# Mutating a minibinder against methylmalonyl-CoA epimerase

The target was a bacterial methylmalonyl-CoA epimerase.

Target sequence: MLRLHHFGITAHSLEETIQWYSKNLGFTYDYTYEVEALKMKAAFMSLGEFRLEIFEVENAEPMPTYRNEVATNIQVRGLNHIALAVEDIETTVHTLKQQGIEFVTDLAEIPNSQGERYTFFKDNNGVLIELFQPNPSNDKGVT

Starting minibinder: MSPAEAEAAALRAELRRLLEELERLPPDSPEDRRAQREYHEALRRLLNILMGQGKKVPMKKVIEIQYRKGMSKAELLAAMKEVYRAVSQ

This is the structural model for those sequences.
């Protein structure tokens, strides 16, 4: 049986990104590895059972500008963003703003969701991250 | 003292003991490899405590000592001591 295991991102700095996710989002550092043939270093971090894989690659191309905003990002086919579930989105937004994180959308409700709310911010690499407050009546018992 | 502060102090003491042990162990002996593994595990736990407190850690150097090929045991031990000093304030 398949289950979701991790999301991968390419970062400008492995060291800075490990520290950013630990400080701001509560991820814990697990380990690093490398693939010398690709001139690549990587780390895994954990948030509960979910893992994040962070790559640093020599001479990685900068992130394209269409990824700067939700509205332009959705116009390009492929992987879009990651989302983190929260129980109290208003408190979490307040906390992250106090840590200096800039939100790229206002807090909003998904149409027809019976009160599911969301907002977006960026990590230290410009990766779009969604905060999502589900309605428990819609949950499918994710583990 | 909080439980996190107590754990960090214990982990610093463990790192110090492991560094003293590593100074006297033959390179690549089974004991040397065990002590190195224990150093990295204790360091990982300490780094997560420090990062969870919002403190900066020497993560660049931590990554370098894990993947630096061609280092002599003496060079590796010197780098491990440098990391220890940085996480011990």

All structures and binding effects described here were predicted by computation, and none was measured.

## 1. Positions 44, 51 and 67

The first mutant changed arginine 44 to glutamate, methionine 51 to glutamine and tyrosine 67 to leucine, and was predicted to weaken binding. It could not be placed reliably on the target.

In the starting design, Arg44 and Met51 projected from the binder's second helix, Arg44 onto the target's strand residues Tyr29 and Asp30, and Met51 onto its helical residues Ile18, Gln19 and Ser22. The binder's loop residue Tyr67 lay along target residues Thr32 to Glu34 and formed hydrogen bonds there. A glutamate facing Asp30 could have been repelled, but no single mutation could be blamed. The starting sequence remained the working design.

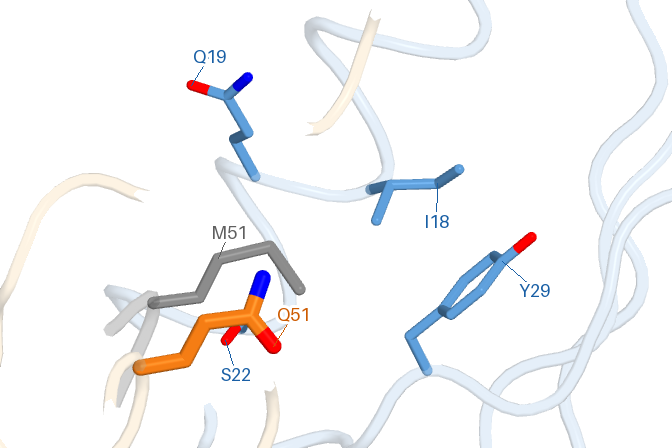
Methionine 51 to glutamine near the target's Ile18, Gln19, Ser22 and Tyr29, with the old side chain gray, the new one orange and target residues blue. Dashes in these pictures mark polar contacts in a single prediction; the description keeps to bonds found in a majority of the models.

## 2. Position 59

Changing methionine 59 to histidine, in the binder's third helix, was expected to hurt. Met59 had rested against the target's Glu15, Ile18 and Tyr29, where helix and strand meet. The mutant gave no trustworthy complex and was dropped. A rigid, polar ring probably suited this partly greasy spot less well than a flexible, nonpolar chain.

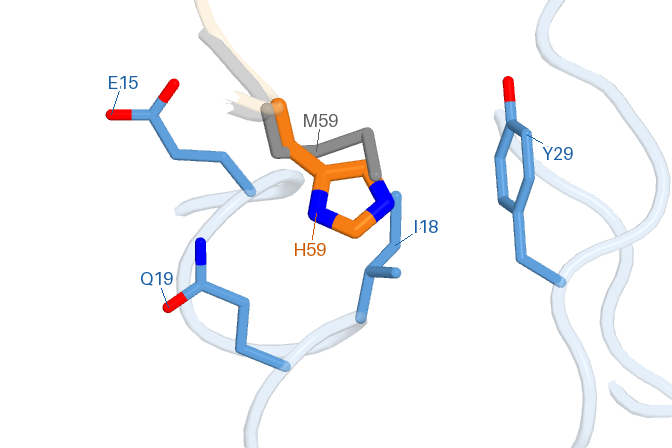
Methionine 59 to histidine beside the target's Glu15, Ile18, Gln19 and Tyr29.

## 3. Positions 44, 60 and 67

Arginine 44 to lysine, lysine 60 to leucine and tyrosine 67 to glutamine were together predicted to be tolerated, with no clear gain. Lys44 kept the positive charge and the contacts with the target's Tyr29 and Asp30. Leu60 touched the target's Glu15, though the backbone hydrogen bond to it was gone. Gln67 gave up the tyrosine's hydrogen bonds and met only the target's Glu34, which suggested that those bonds were dispensable. The working design stayed as it was.

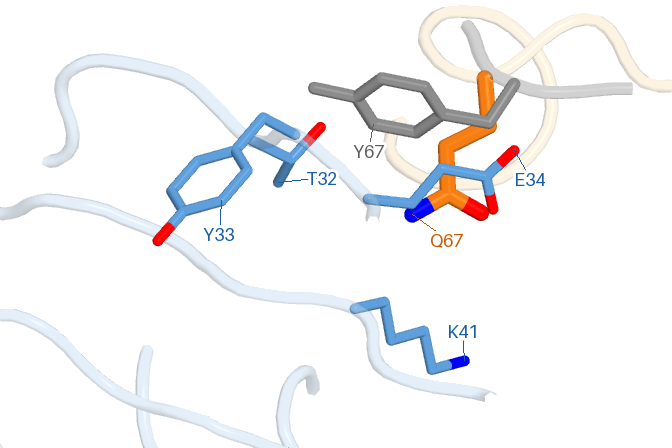
Tyrosine 67 to glutamine near the target's Thr32, Tyr33, Glu34 and Lys41.

## 4. Positions 56 and 63

Lysine 56 to tryptophan with isoleucine 63 to glutamine was expected to be roughly neutral. In the loop between the binder's second and third helices, Lys56 had only grazed the target's Gln19, whereas Trp56 spread over Glu15, Glu16 and Gln19. In the third helix, Gln63 kept the isoleucine's contact with the target's Thr32 but lost Leu14.

Nearby, the binder's Met51 reached the target's Tyr29, and its Met59 exchanged contact with Ile18 for a backbone hydrogen bond to Glu15. Gains and losses may have cancelled, and neither mutation was kept.

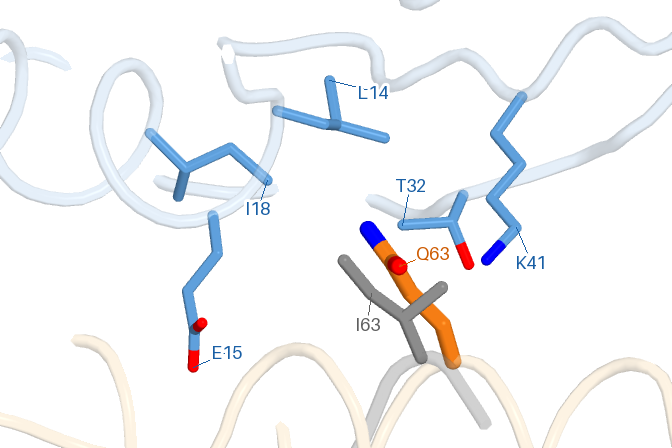
Isoleucine 63 to glutamine among the target's Leu14, Glu15, Ile18, Thr32 and Lys41.

## 5. Positions 44, 51 and 56

The combination of arginine 44 to histidine, methionine 51 to tyrosine and lysine 56 to leucine was predicted to be damaging. Its position on the target was uncertain, and it was discarded. Histidine lacked the reach and dependable charge of arginine beside the target's Asp30, and tyrosine may have been too bulky against the target's helix. Lys56 had little contact to lose, although the three effects could not be separated.

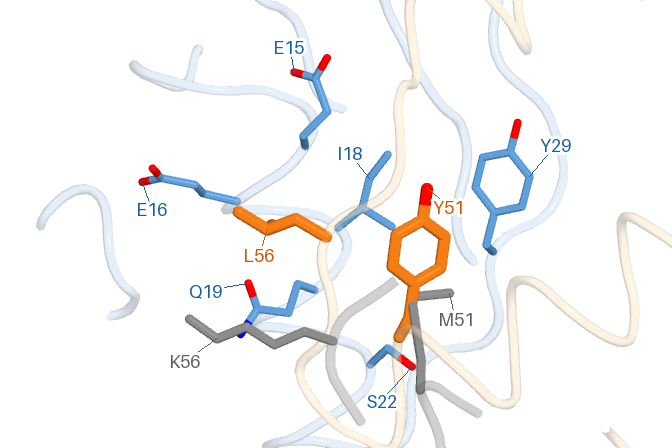
Methionine 51 to tyrosine and lysine 56 to leucine, with the target's Glu15, Glu16, Ile18, Gln19, Ser22 and Tyr29.

## 6. Positions 56, 59 and 60

Next came lysine 56 to methionine, methionine 59 to asparagine and lysine 60 to arginine, a set expected to hurt. No dependable binding arrangement emerged, so the working design stood. Asparagine, like histidine earlier, put a polar group where the binder's Met59 had met the target's Ile18 and Tyr29. That made it the likeliest cause, though this mutant did not isolate it.

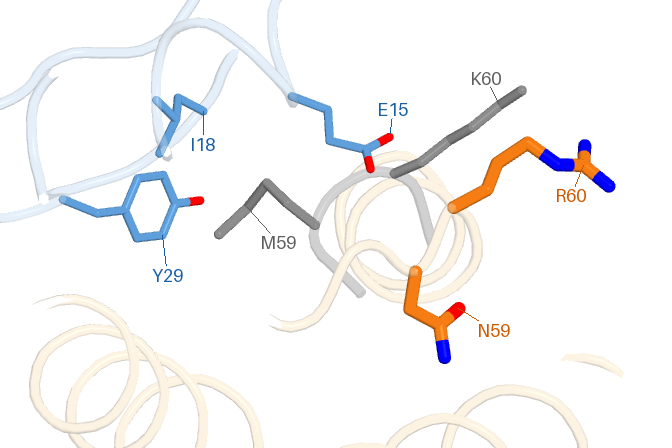
Methionine 59 to asparagine and lysine 60 to arginine, overlaid on the earlier design's pose near the target's Glu15, Ile18 and Tyr29.

## 7. Position 52

On its own, glycine 52 to lysine was predicted to strengthen binding greatly. Gly52, in the binder's second helix, had only brushed the target's Ser22. The lysine reached across to the target's strand residue Thr28, lying against it and forming a hydrogen bond. Its long chain and terminal amine apparently engaged a surface that glycine had left unused, and replacing glycine may also have steadied the helix. This mutant became the working design.

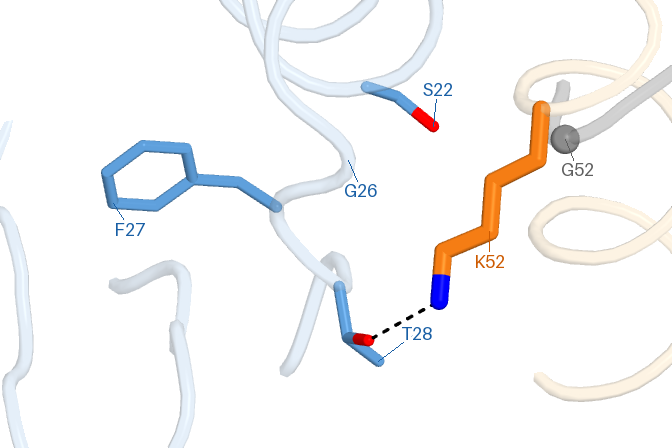
Glycine 52 to lysine beside the target's Ser22, Gly26, Phe27 and Thr28.

## 8. Position 63

Weaker binding was predicted for isoleucine 63 to lysine. Lys63 still touched the target's Thr32, but left Leu14 for Glu34 and Lys41, forming a salt bridge with Glu34. The binder's Lys52 gained a backbone hydrogen bond to the target's Ser22, while the third helix lost contacts from Met59 to Ile18, Lys60 to Glu15 and Gln66 to Thr32.

Since the glutamine mutant had also lost Leu14 without an overall penalty, that loss may not have been the whole explanation. An exposed salt bridge seemingly could not repay the wider loosening, and Ile63 was retained.

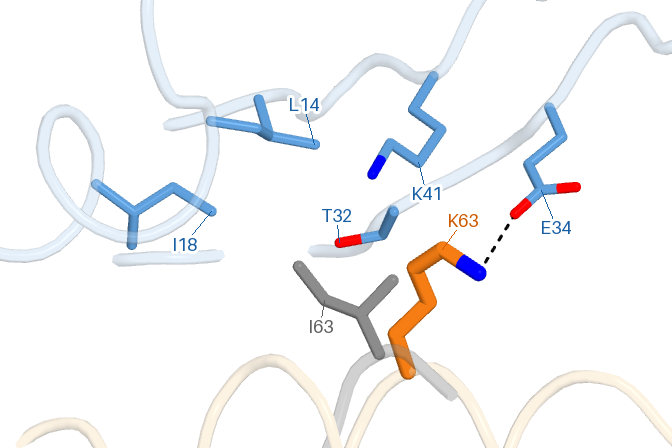
Isoleucine 63 to lysine among the target's Leu14, Ile18, Thr32, Glu34 and Lys41.

## 9. Positions 44 and 52

Arginine 44 to tyrosine, paired with lysine 52 to valine, was predicted to be severely damaging. The mutant had no well-defined placement and was set aside. Valine was too short and nonpolar to reproduce the lysine's hydrogen bond to the target's Thr28, and tyrosine removed the positive charge near its Asp30. Either could have contributed.

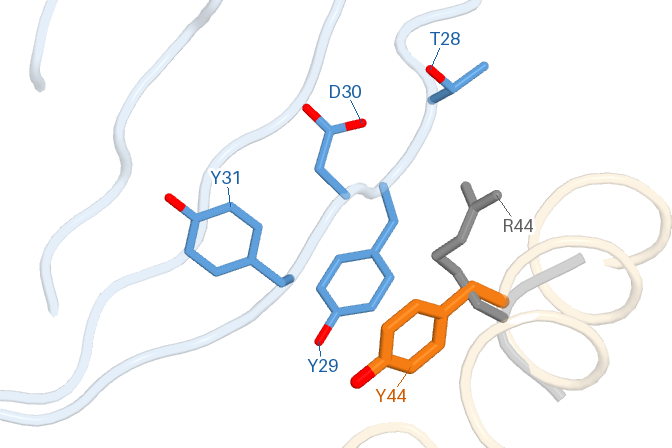
Arginine 44 to tyrosine near the target's Thr28, Tyr29, Asp30 and Tyr31.

## 10. Positions 52 and 57

Lysine 52 to glutamate and valine 57 to isoleucine were jointly expected to hurt badly. No reliable complex was found, and both were discarded. The binder's loop residue Val57 had touched the target's Gln19 and hydrogen-bonded to it through the backbone, which isoleucine could in principle also do. Suspicion therefore fell more on the shorter, oppositely charged side chain facing the target's Thr28.

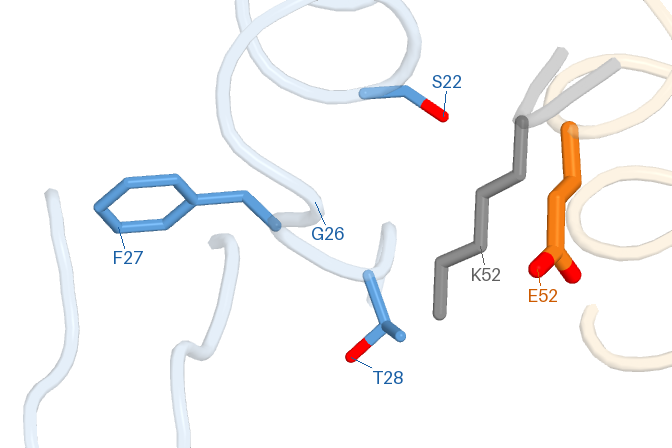
Lysine 52 to glutamate beside the target's Ser22, Gly26, Phe27 and Thr28.

## 11. Positions 44 and 52

With arginine 44 to tyrosine and lysine 52 to tyrosine, binding was predicted to weaken sharply. This mutant also lacked a credible placement and was not kept. A stiff ring may have been unable to follow the lysine's path to the target's Thr28. However, the binder's Tyr44 was shared with mutant 9 and could have accounted for much of both results.

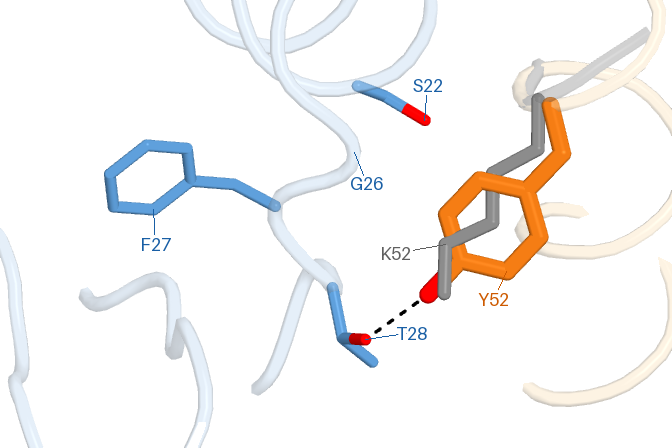
Lysine 52 to tyrosine beside the target's Ser22, Gly26, Phe27 and Thr28.

## 12. Position 44

The single mutation of arginine 44 to tryptophan was expected to hurt. Trp44 lay against the target's Tyr29 and hydrogen-bonded to its backbone, and the binder's Lys52 gained a backbone bond to the target's Ser22. Contact with the target's Asp30, however, disappeared. Together with the tolerated lysine mutant, this suggested that a long, positive side chain near that aspartate mattered more than aromatic bulk. Arg44 stayed.

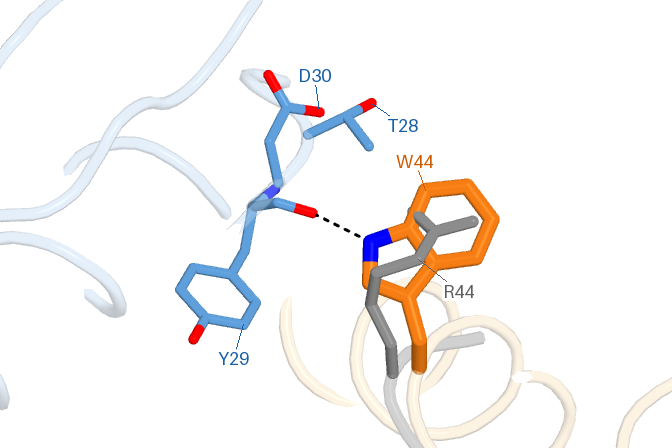
Arginine 44 to tryptophan against the target's Thr28, Tyr29 and Asp30.

## 13. Positions 47 and 67

Leucine 47 to alanine together with tyrosine 67 to methionine was predicted to be advantageous. Position 47, in the binder's second helix, made no lasting target contact before or after. Met67 still lay along the target's Thr32, Tyr33 and Glu34, without the tyrosine's hydrogen bonds.

Elsewhere, the binder's Arg44 gained a hydrogen bond to the backbone of the target's Tyr29, and the backbone of Lys52 bonded to Ser22. Binder-to-target losses were the side-chain contacts of Val57 with Gln19 and Met59 with Ile18, and the hydrogen bond from Gln66 to Thr32. The binder may have settled differently, but the contacts did not clearly explain the gain or assign it to either mutation. Both entered the working design.

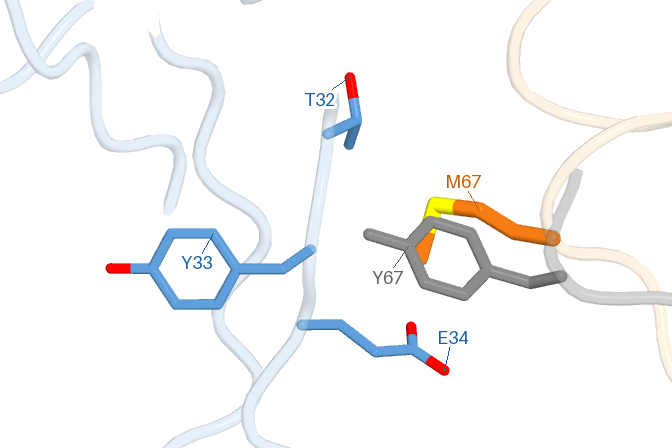
Tyrosine 67 to methionine along the target's Thr32, Tyr33 and Glu34.

## 14. Positions 52 and 66

Lysine 52 to serine with glutamine 66 to glutamate was predicted to weaken binding. Ser52 preserved the backbone hydrogen bond to the target's Ser22 but no longer reached Thr28. Glu66, in the binder's third helix, kept the hydrogen bond that the glutamine had by then formed with the target's Tyr29, while the binder's Arg44 lost its bond to that residue's backbone. Losing Thr28 was a plausible cause, as was adding negative charge near an acidic surface. Neither mutation was carried forward.

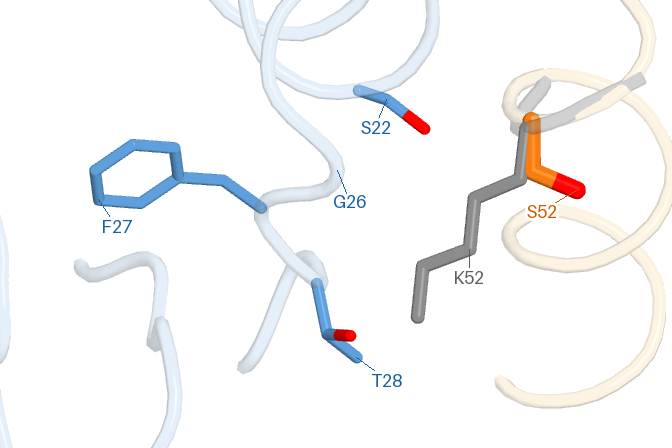
Lysine 52 to serine beside the target's Ser22, Gly26, Phe27 and Thr28.

## 15. Position 51

A large loss of binding was predicted for methionine 51 to proline. The mutant could not be positioned with any certainty and was dropped. Proline removed the long side chain that had covered the target's Ile18, Gln19 and Ser22. Lacking an amide hydrogen, it probably also distorted the binder's second helix right beside Lys52.

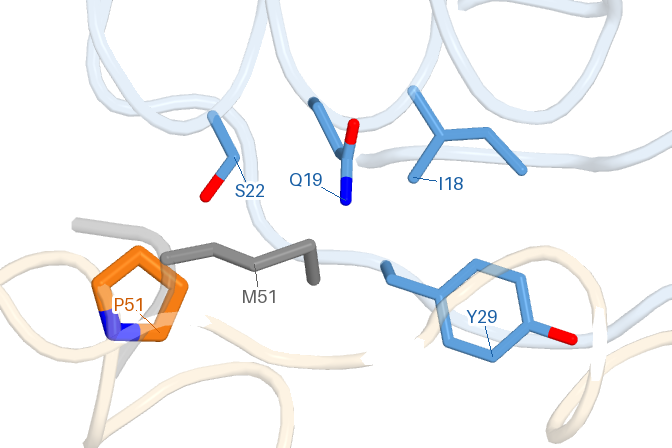
Methionine 51 to proline facing the target's Ile18, Gln19, Ser22 and Tyr29.

## 16. Positions 40, 63 and 68

Histidine 40 to tryptophan, isoleucine 63 to phenylalanine and arginine 68 to proline were together expected to help. His40, in the binder's second helix, had made no sustained target contact, but Trp40 reached the target's Tyr29 and Tyr31. Ile63 had by then touched only the target's Thr32, whereas Phe63 also met Leu14, Ile18 and Tyr29. Loop position 68 had no steady contact as either residue.

The binder's Met59 regained the target's Ile18, and its Gln66 gained contact with Tyr31 and a hydrogen bond to the backbone of Thr32. Its Met51 lost the target's Ser22, and its Lys60 lost the backbone bond to Glu15. The new rings plausibly buried more nonpolar surface, though neither was tested alone. All three mutations joined the working design.

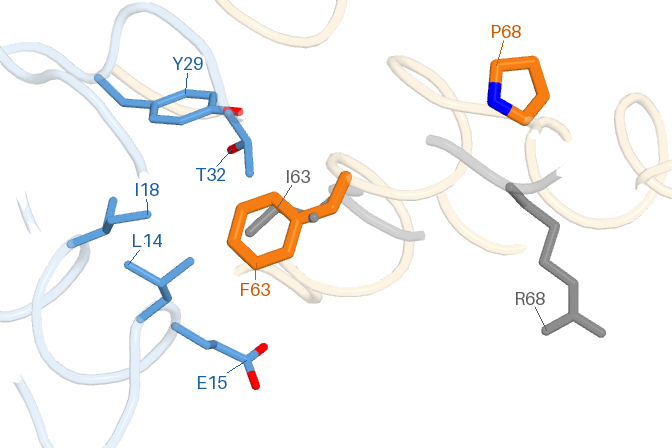
Isoleucine 63 to phenylalanine and arginine 68 to proline, with the target's Leu14, Glu15, Ile18, Tyr29 and Thr32.

## 17. Positions 44, 54 and 60

Arginine 44 to alanine, glycine 54 to serine and lysine 60 to glycine were predicted to be highly damaging in combination. No convincing complex formed in the model, and the mutant was rejected. The binder's Gly54 and Lys60 had only skimmed the target's Lys23 and Glu15, respectively, whereas Arg44 had engaged Tyr29 and Asp30. Truncating the arginine was the obvious suspect, but removing a loop glycine and putting another into a helix could also have unsettled the binder.

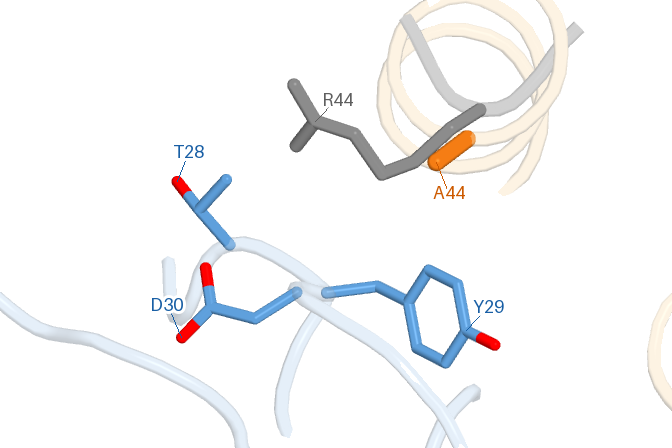
Arginine 44 to alanine near the target's Thr28, Tyr29 and Asp30.

## What the predictions favored

The best design was mutant 16, which was predicted to bind far more strongly than the starting sequence, with a confidently modelled interface. It carried Trp40, Ala47, Lys52, Phe63, Met67 and Pro68.

Final minibinder: MSPAEAEAAALRAELRRLLEELERLPPDSPEDRRAQREYWEALRRLANILMKQGKKVPMKKVFEIQMPKGMSKAELLAAMKEVYRAVSQ

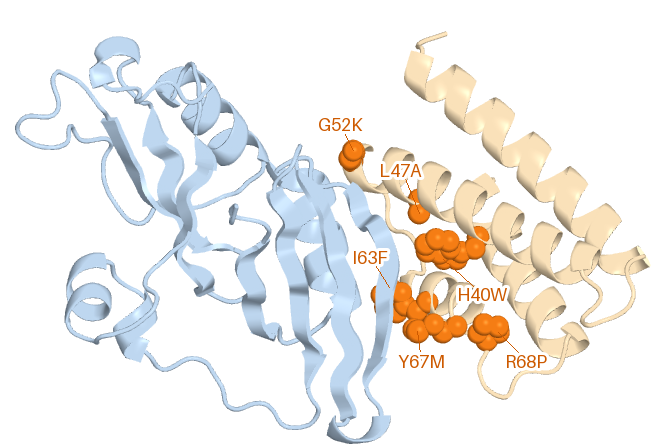
The final complex, with the target pale blue, the binder pale orange and side chains that differ from the start as orange spheres.

Along the target's strand, the predictions favored a long, positive side chain at binder position 44, beside Tyr29 and Asp30, and lysine at 52, reaching Thr28. The latter was the only gain traced to a single mutation. The binder's Asn48, never varied, hydrogen-bonded to the backbone of the target's Tyr29, and its Gln66 bonded to Tyr29 and Thr32.

Across the target's helix and neighboring strand, the models preferred nonpolar side chains: methionines at binder positions 51 and 59 against Ile18 and, as part of a joint change, phenylalanine at 63 over Leu14, Ile18 and Tyr29, with tryptophan at 40 against Tyr29 and Tyr31. At the edge, the binder's Met67 sufficed along target residues Thr32 to Glu34, and its unchanged Lys69 formed salt bridges with Glu34 and Glu36.

Single mutations argued against proline at binder position 51, histidine at 59, lysine at 63 and tryptophan at 44. Combined mutants suggested, less firmly, avoiding any loss of positive charge at 44 or replacement of Lys52. An added hydrogen bond or salt bridge was not enough to improve predicted binding when it came at the cost of existing contacts.